# Mutating a minibinder against a LytTR family regulator

The surface this binder covers is formed by a short target strand and the helices and loops around it, mixing hydrophobic side chains, exposed backbone and a few positive charges. It belongs to a LytTR family transcriptional regulator from Spirosoma profusum. All structures and binding effects here are inferred by computation, not observed.

Target sequence: METIELRGTKSRRRVEIRFIEYCVSDGNYTYVYLKGEQPVLMAKTLLRFAEQLPNFIRIHKGTLVNPAHIIGHRSQKGNVLVCLSGDRALLVSRRRATGFRQQLFGQTN

Starting binder, 65 residues: GFKIDMKFNELPDGPSILVEVSKSKASVKEAKKEIKKILKEKGLKYTKISHWEIDGYHYFNVRLQ

Predicted starting complex, target first:
Amino acid sequence: METIELRGTKSRRRVEIRFIEYCVSDGNYTYVYLKGEQPVLMAKTLLRFAEQLPNFIRIHKGTLVNPAHIIGHRSQKGNVLVCLSGDRALLVSRRRATGFRQQLFGQTN
Amino acid sequence: GFKIDMKFNELPDGPSILVEVSKSKASVKEAKKEIKKILKEKGLKYTKISHWEIDGYHYFNVRLQ
Repeated sequence: METIELRGTKSRRRVEIRFIEYCVSDGNYTYVYLKGEQPVLMAKTLLRFAEQLPNFIRIHKGTLVNPAHIIGHRSQKGNVLVCLSGDRALLVSRRRATGFRQQLFGQTN
Repeated sequence: GFKIDMKFNELPDGPSILVEVSKSKASVKEAKKEIKKILKEKGLKYTKISHWEIDGYHYFNVRLQ
């Protein structure tokens, strides 16, 4: 099982990457949303954290998602939202929608 | 034809395969049929296939047994 360290302000915790559903930027901090528990606030920028999660996709300037957790999509006023379990939906910016493929499978093949 | 790319993933509920179908005229139904054919050829059984679409590309998550 692949794991990663989450560094909070006063604690450190190792979690299995498969439980991380998505991450949301909050200035120089990142909220990490884990399946089945409350989000963890990490003292690391989204961009720095994303370097440790190469299979995650940046769908919005402040949002990084594990595409394996996506179970659907819907359109809303010209935007695309990807759906996760528990009736959660995440906005995919138009700019990031056009680059989604390159992030996930790349151009290497 | 169209190109299909697959990536294995671990999820809390068990293993899955993320599938991307290259932009083409193929329908969701045609893409799903091809995915099922590939899974059968590889001896992989599945319980669910979810679909979503971004920028004209079709994506599927296949939950394996």

The binder meets the target mainly through four strands. Each design is made from the current lead, initially this starting sequence, and compared with it.

## D to S at position 5, M to L at 6, D to L at 55, N to Y at 61

Under these mutations, predicted affinity falls sharply. In the lead, binder D5 touches target F105, with M6 at its fringe, and binder D55 meets target A97 and T98. Binder N61 hydrogen-bonds to the target backbone at P67 and I70. Tyrosine may be too large there, but the new complex is too uncertain to single out a cause.

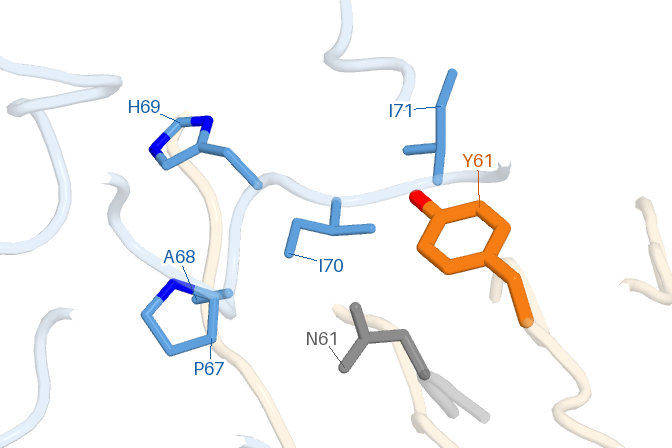
N to Y at binder position 61 near target P67, A68 and I70, with the old side chain gray, the new one orange and target residues blue. Here and below, any dashes link polar atoms that lie close in one sampled model; the description keeps to bonds found in a majority of the models.

## I to L at position 54

The model suggests that I to L at position 54 diminishes binding. Binder I54, on the third strand, lies against hydrophobic target V82, A97 and F100. Leucine meets target H73 instead, and the binder shifts, losing contact between its Y59 and target F100. Moving the side chain's branch point apparently changes the fit in this background.

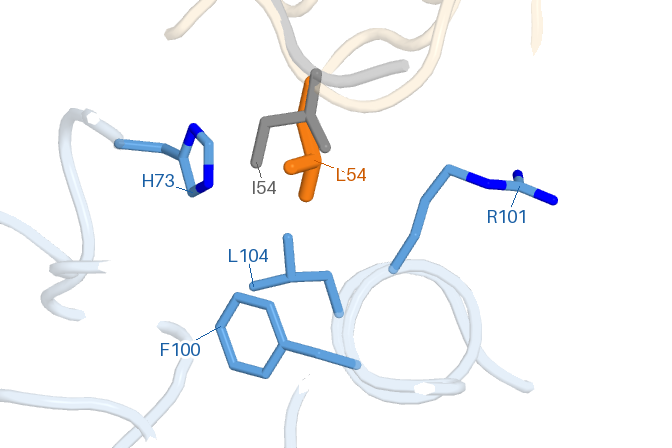
I to L at position 54 near target H73 and F100, with the old binder laid onto the new pose.

## S to V at position 16, E to A at 20

Given these mutations, the binder will likely bind much better, and this design becomes the current lead. Both residues at 16 only graze target A68. Binder A20 keeps its contact with target F105 but gives up glutamate's salt bridge to R101, while binder W52 gains target I71. A small nonpolar residue may suit the neighboring phenylalanine better than a charge, though neither mutation is tested alone.

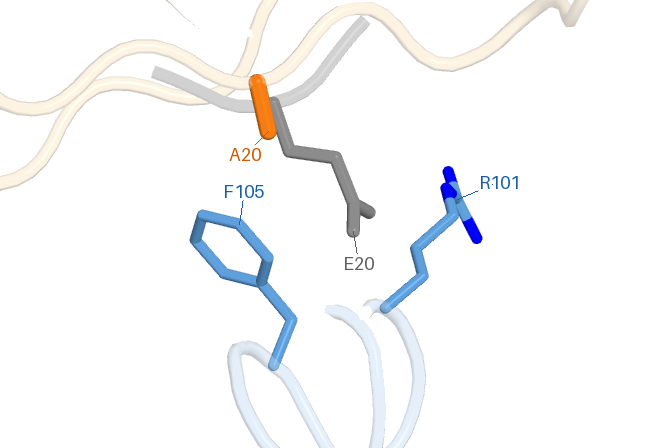
E to A at position 20 beside target R101 and F105.

## Y to L at position 59

With Y to L at position 59, computed affinity goes down. Binder Y59, on the fourth strand, spans target F100 and L104, whereas leucine reaches only F100. Binder E53 also loses its backbone hydrogen bond to target H73. The broad ring probably fills this space better.

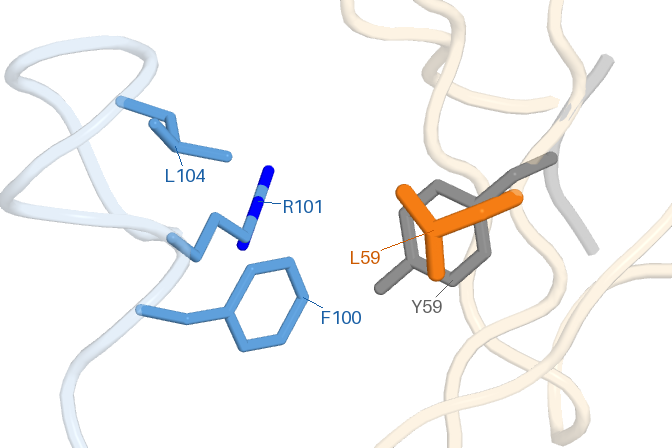
Y to L at position 59 beside target F100, R101 and L104.

## L to N at position 18

According to the model, L to N at position 18 likely weakens binding. Binder L18, on the second strand, rests against target P67 and L104. Asparagine keeps the L104 contact and hydrogen-bonds to the backbone of P67 and A68. Those bonds may not repay the cost of stripping water from an amide.

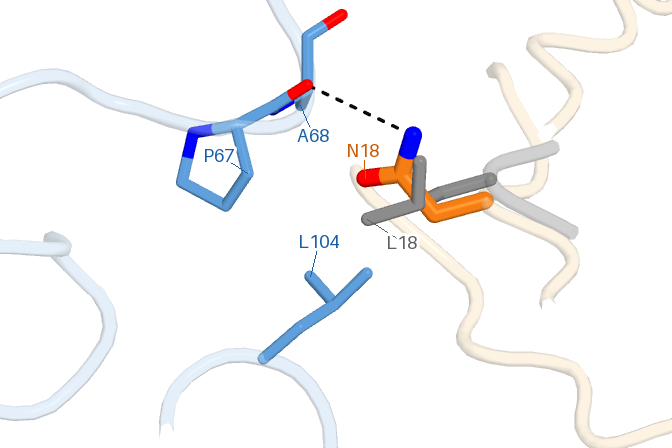
L to N at position 18 beside target P67, A68 and L104.

## K to Y at position 7, N to W at 61

A binder carrying this pair is expected to bind far worse. In the lead, binder K7 skims target N55 and L104, and binder N61 hydrogen-bonds to the target backbone at A68 and I70. Either new ring could cause crowding, but no reliable complex emerges to show it.

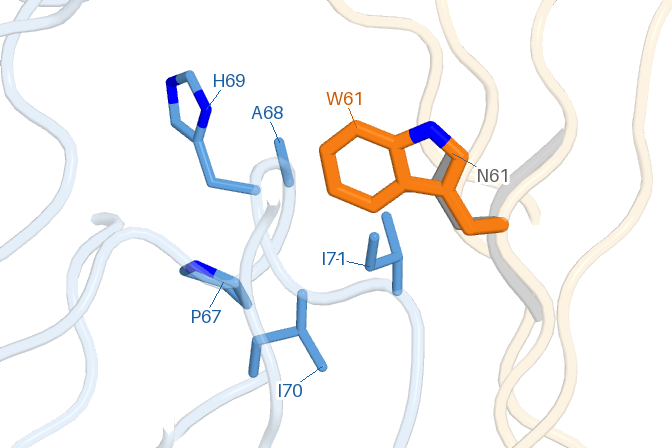
N to W at position 61 near target A68 and I70, with the variant laid onto the earlier pose.

## E to R at position 10, L to M at 11, L to A at 18, Y to T at 59

Under this set, modelled affinity drops steeply, and the binder's placement becomes uncertain. Arginine at 10 puts positive charge near target R18, while methionine replaces a leucine that touches target A68 and H69. Shrinking binder 18 and 59 plausibly uncovers target L104. These effects cannot be separated.

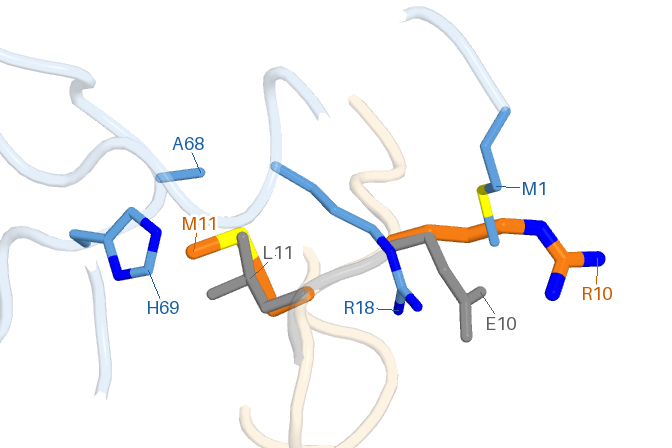
L to M at position 11 and E to R at 10 near target R18, A68 and H69, laid onto the earlier pose.

## D to N at position 13, A to E at 20, W to F at 52, E to K at 53

The model indicates that these mutations greatly diminish binding. They remove binder D13's salt bridge to target K35, return a charge beside target F105, shrink the ring over target I70 to H73 and reverse the neighboring charge. Without a dependable structure, the cause stays open.

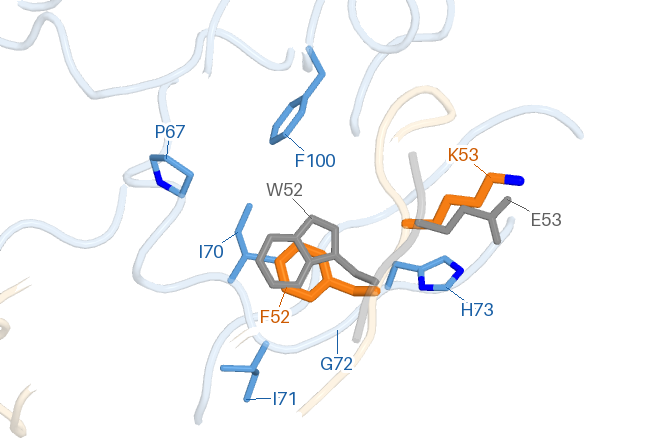
W to F at position 52 and E to K at 53 near target I70 to H73, laid onto the earlier pose.

## W to F at position 52

Given W to F at position 52 alone, the binder will likely bind far worse. Tryptophan covers target I70 through H73, and phenylalanine misses I71. Nearby, binder I54 loses target A97 and binder D55 loses T98. The larger ring seems to help seat the third strand and following loop.

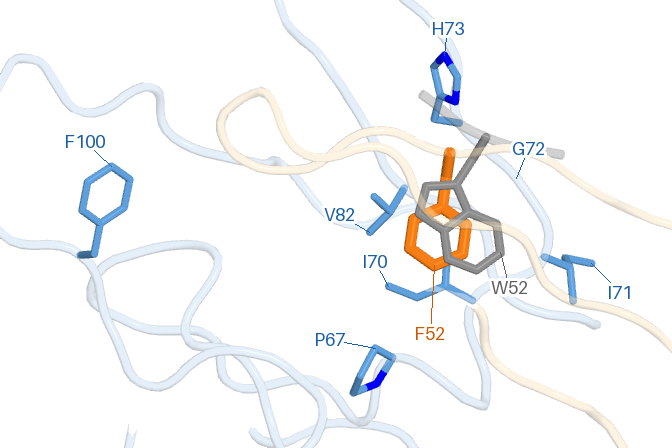
W to F at position 52 beside target I70 to H73 and F100.

## H to F at position 51

With H to F at position 51, predicted affinity declines. Binder H51 only brushes target I71 to H73. Phenylalanine makes firmer contact with H73, but binder W52 loses target I71, so the new contact may come at its neighbor's expense.

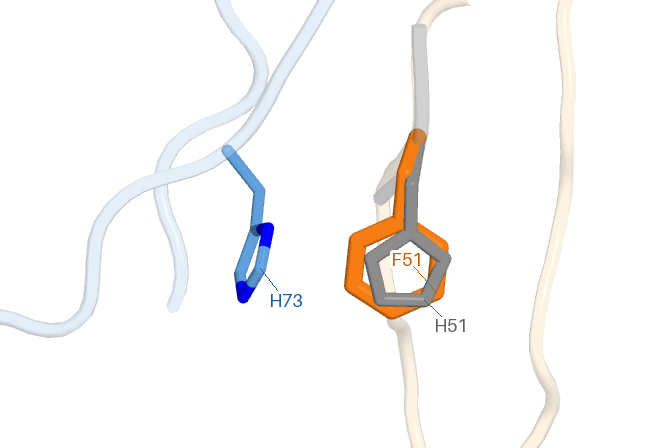
H to F at position 51 beside target H73.

## D to Y at position 5

From what the model says, D to Y at position 5 likely enhances binding, making this the current lead. Both residues touch target F105 from the binder's first strand, but an aromatic ring is probably a better partner than a carboxylate. Binder S22 also gains a backbone hydrogen bond to target R101.

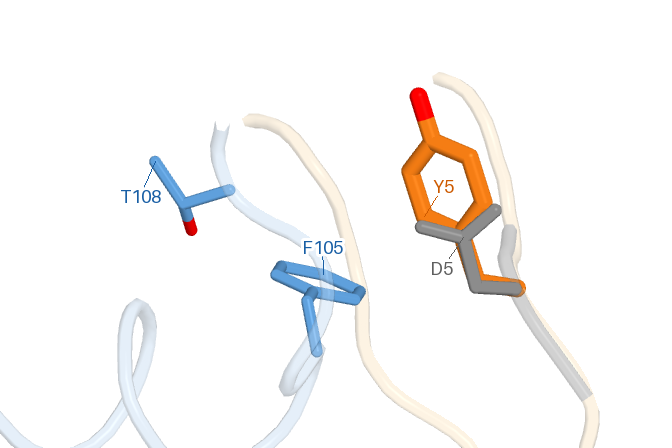
D to Y at position 5 beside target F105 and T108.

## Y to W at position 5, N to R at 9, L to M at 11, Y to I at 59

With these mutations, the binder is expected to bind much worse. They replace its contacts with target F105 (Y5), A68 (N9 and L11), and F100 and L104 (Y59). Losing the ring at 59 echoes the leucine result, but the complex is too poorly defined to confirm that explanation.

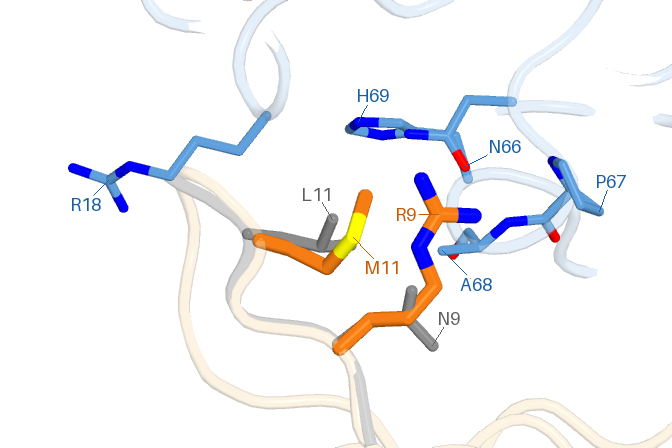
L to M at position 11 and N to R at 9 near target R18, A68 and H69, laid onto the earlier pose.

## I to W at position 54, N to W at 61

Under this pair, computed affinity falls a long way. Binder W54 leaves target V82 and F100 for H73, S75 and V80, and hydrogen-bonds to the A97 backbone. Binder W61 touches target I71 but loses asparagine's backbone bonds. One or both rings may be too bulky.

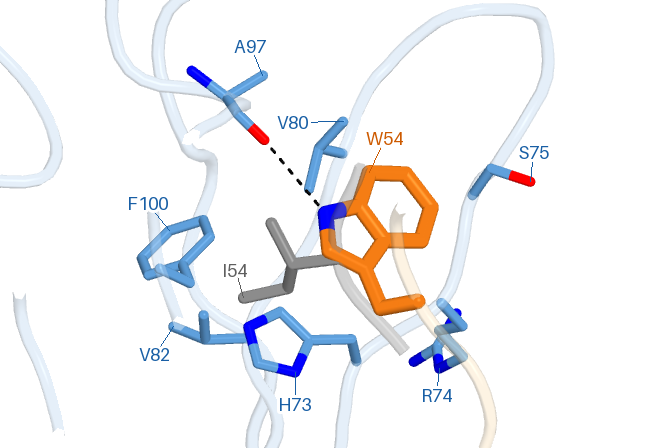
I to W at position 54 among target H73, S75, V80, V82, A97 and F100.

## S to R at position 50

The model predicts that S to R at position 50 greatly weakens binding. Both residues touch target I71, and binder S22 loses its backbone bond to target R101. The contacts do little to explain so large an effect.

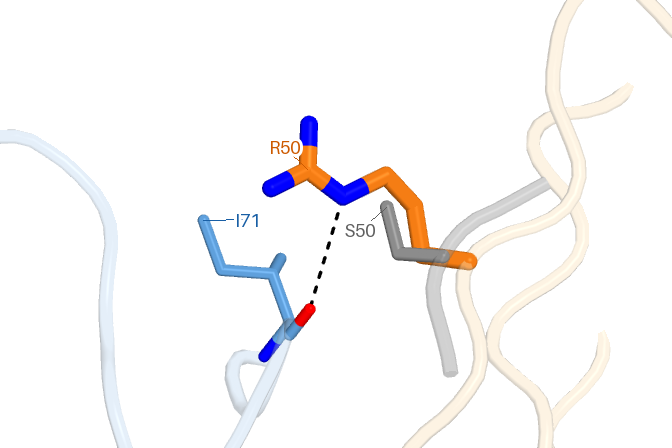
S to R at position 50 beside target I71.

## E to Q at position 10, L to K at 11, S to E at 22, H to N at 51

Given this set, the binder will likely bind far worse. Lysine replaces binder L11's nonpolar contact with target A68 and H69, and could repel target R18. The other mutations lie near target R18 (position 10), R101 (22) and H73 (51). No trustworthy arrangement is found to tell their effects apart.

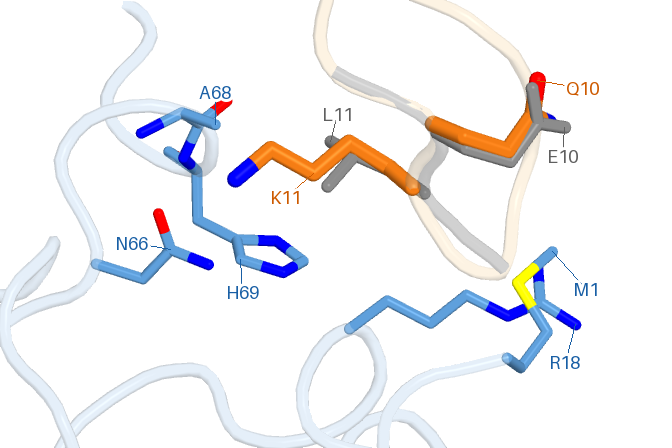
L to K at position 11 and E to Q at 10 near target R18, A68 and H69, laid onto the earlier pose.

## S to R at position 50, I to L at 54, Y to W at 57, R to Y at 63

Under these mutations, predicted affinity goes up, and all four enter the current lead. Binder L54 now retains target A97 and F100, exchanging V82 for V80. Binder W57 lies against target R101, where a broad ring suits arginine's flat charged group. Binder R50 still touches target I71, which Y63 now grazes, and binder K7 gains a hydrogen bond to the target L104 backbone.

R50 and L54 each fared worse alone in earlier leads, so their effects appear to depend on context. No single mutation can take the credit.

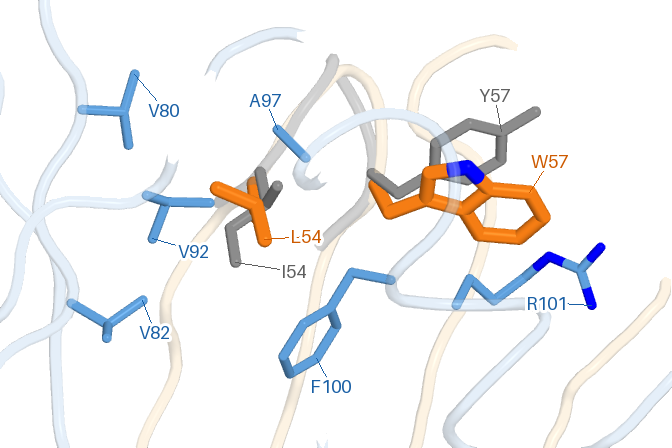
I to L at position 54 and Y to W at 57 near target V80, A97, F100 and R101.

## L to F at position 18

By the model's account, L to F at position 18 sharply diminishes binding. Phenylalanine keeps leucine's contacts with target P67, A68 and L104 and adds F105. Those contacts do not explain the loss, although the ring may fit awkwardly.

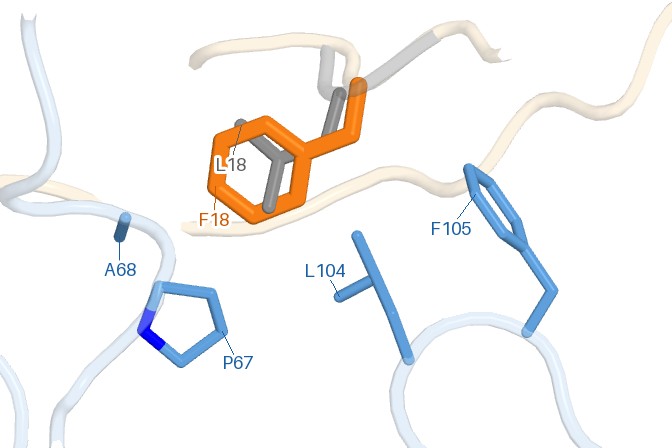
L to F at position 18 beside target P67, A68, L104 and F105.

## What this target wants

The best design overall carries Y5, V16, A20, R50, L54, W57 and Y63. It is predicted to bind far better than the start, with a confidently modelled interface.

Final sequence: GFKIYMKFNELPDGPVILVAVSKSKASVKEAKKEIKKILKEKGLKYTKIRHWELDGWHYFNVYLQ

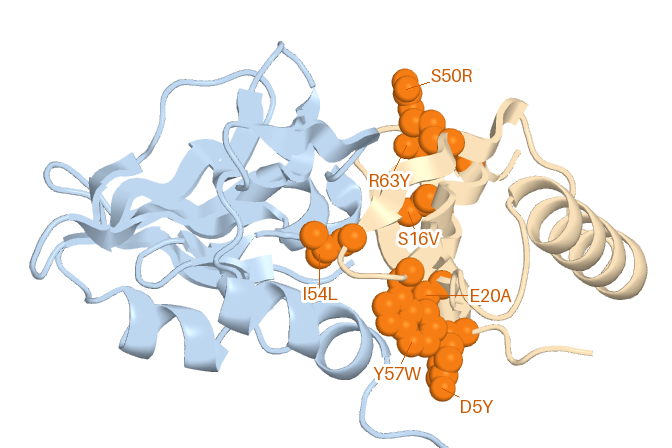
The final complex, with the target pale blue, the binder pale orange and side chains that differ from the start as orange spheres.

The predictions favor nonpolar cover for the target helix bearing F100, L104 and F105: tyrosine at binder 5 and 59, leucine at 18 and, less certainly, alanine at 20. They favor tryptophan at binder 52 over target I70 and G72, and a medium aliphatic residue at 54 against target A97 and F100, with the choice of isoleucine or leucine depending on context. An aromatic residue at binder 57 accompanies target R101 in each lead.

Hydrogen bonds from binder K7, L11, E53 and N61 to target L104, R18, H73 and I70, respectively, look worth preserving, though those positions are mutated only in combinations.

The predictions disfavor smaller side chains at binder 52 or 59, asparagine or phenylalanine at 18, phenylalanine at 51, and arginine at 50 on its own. Every design with a large ring at 61 also fares poorly, always alongside other mutations.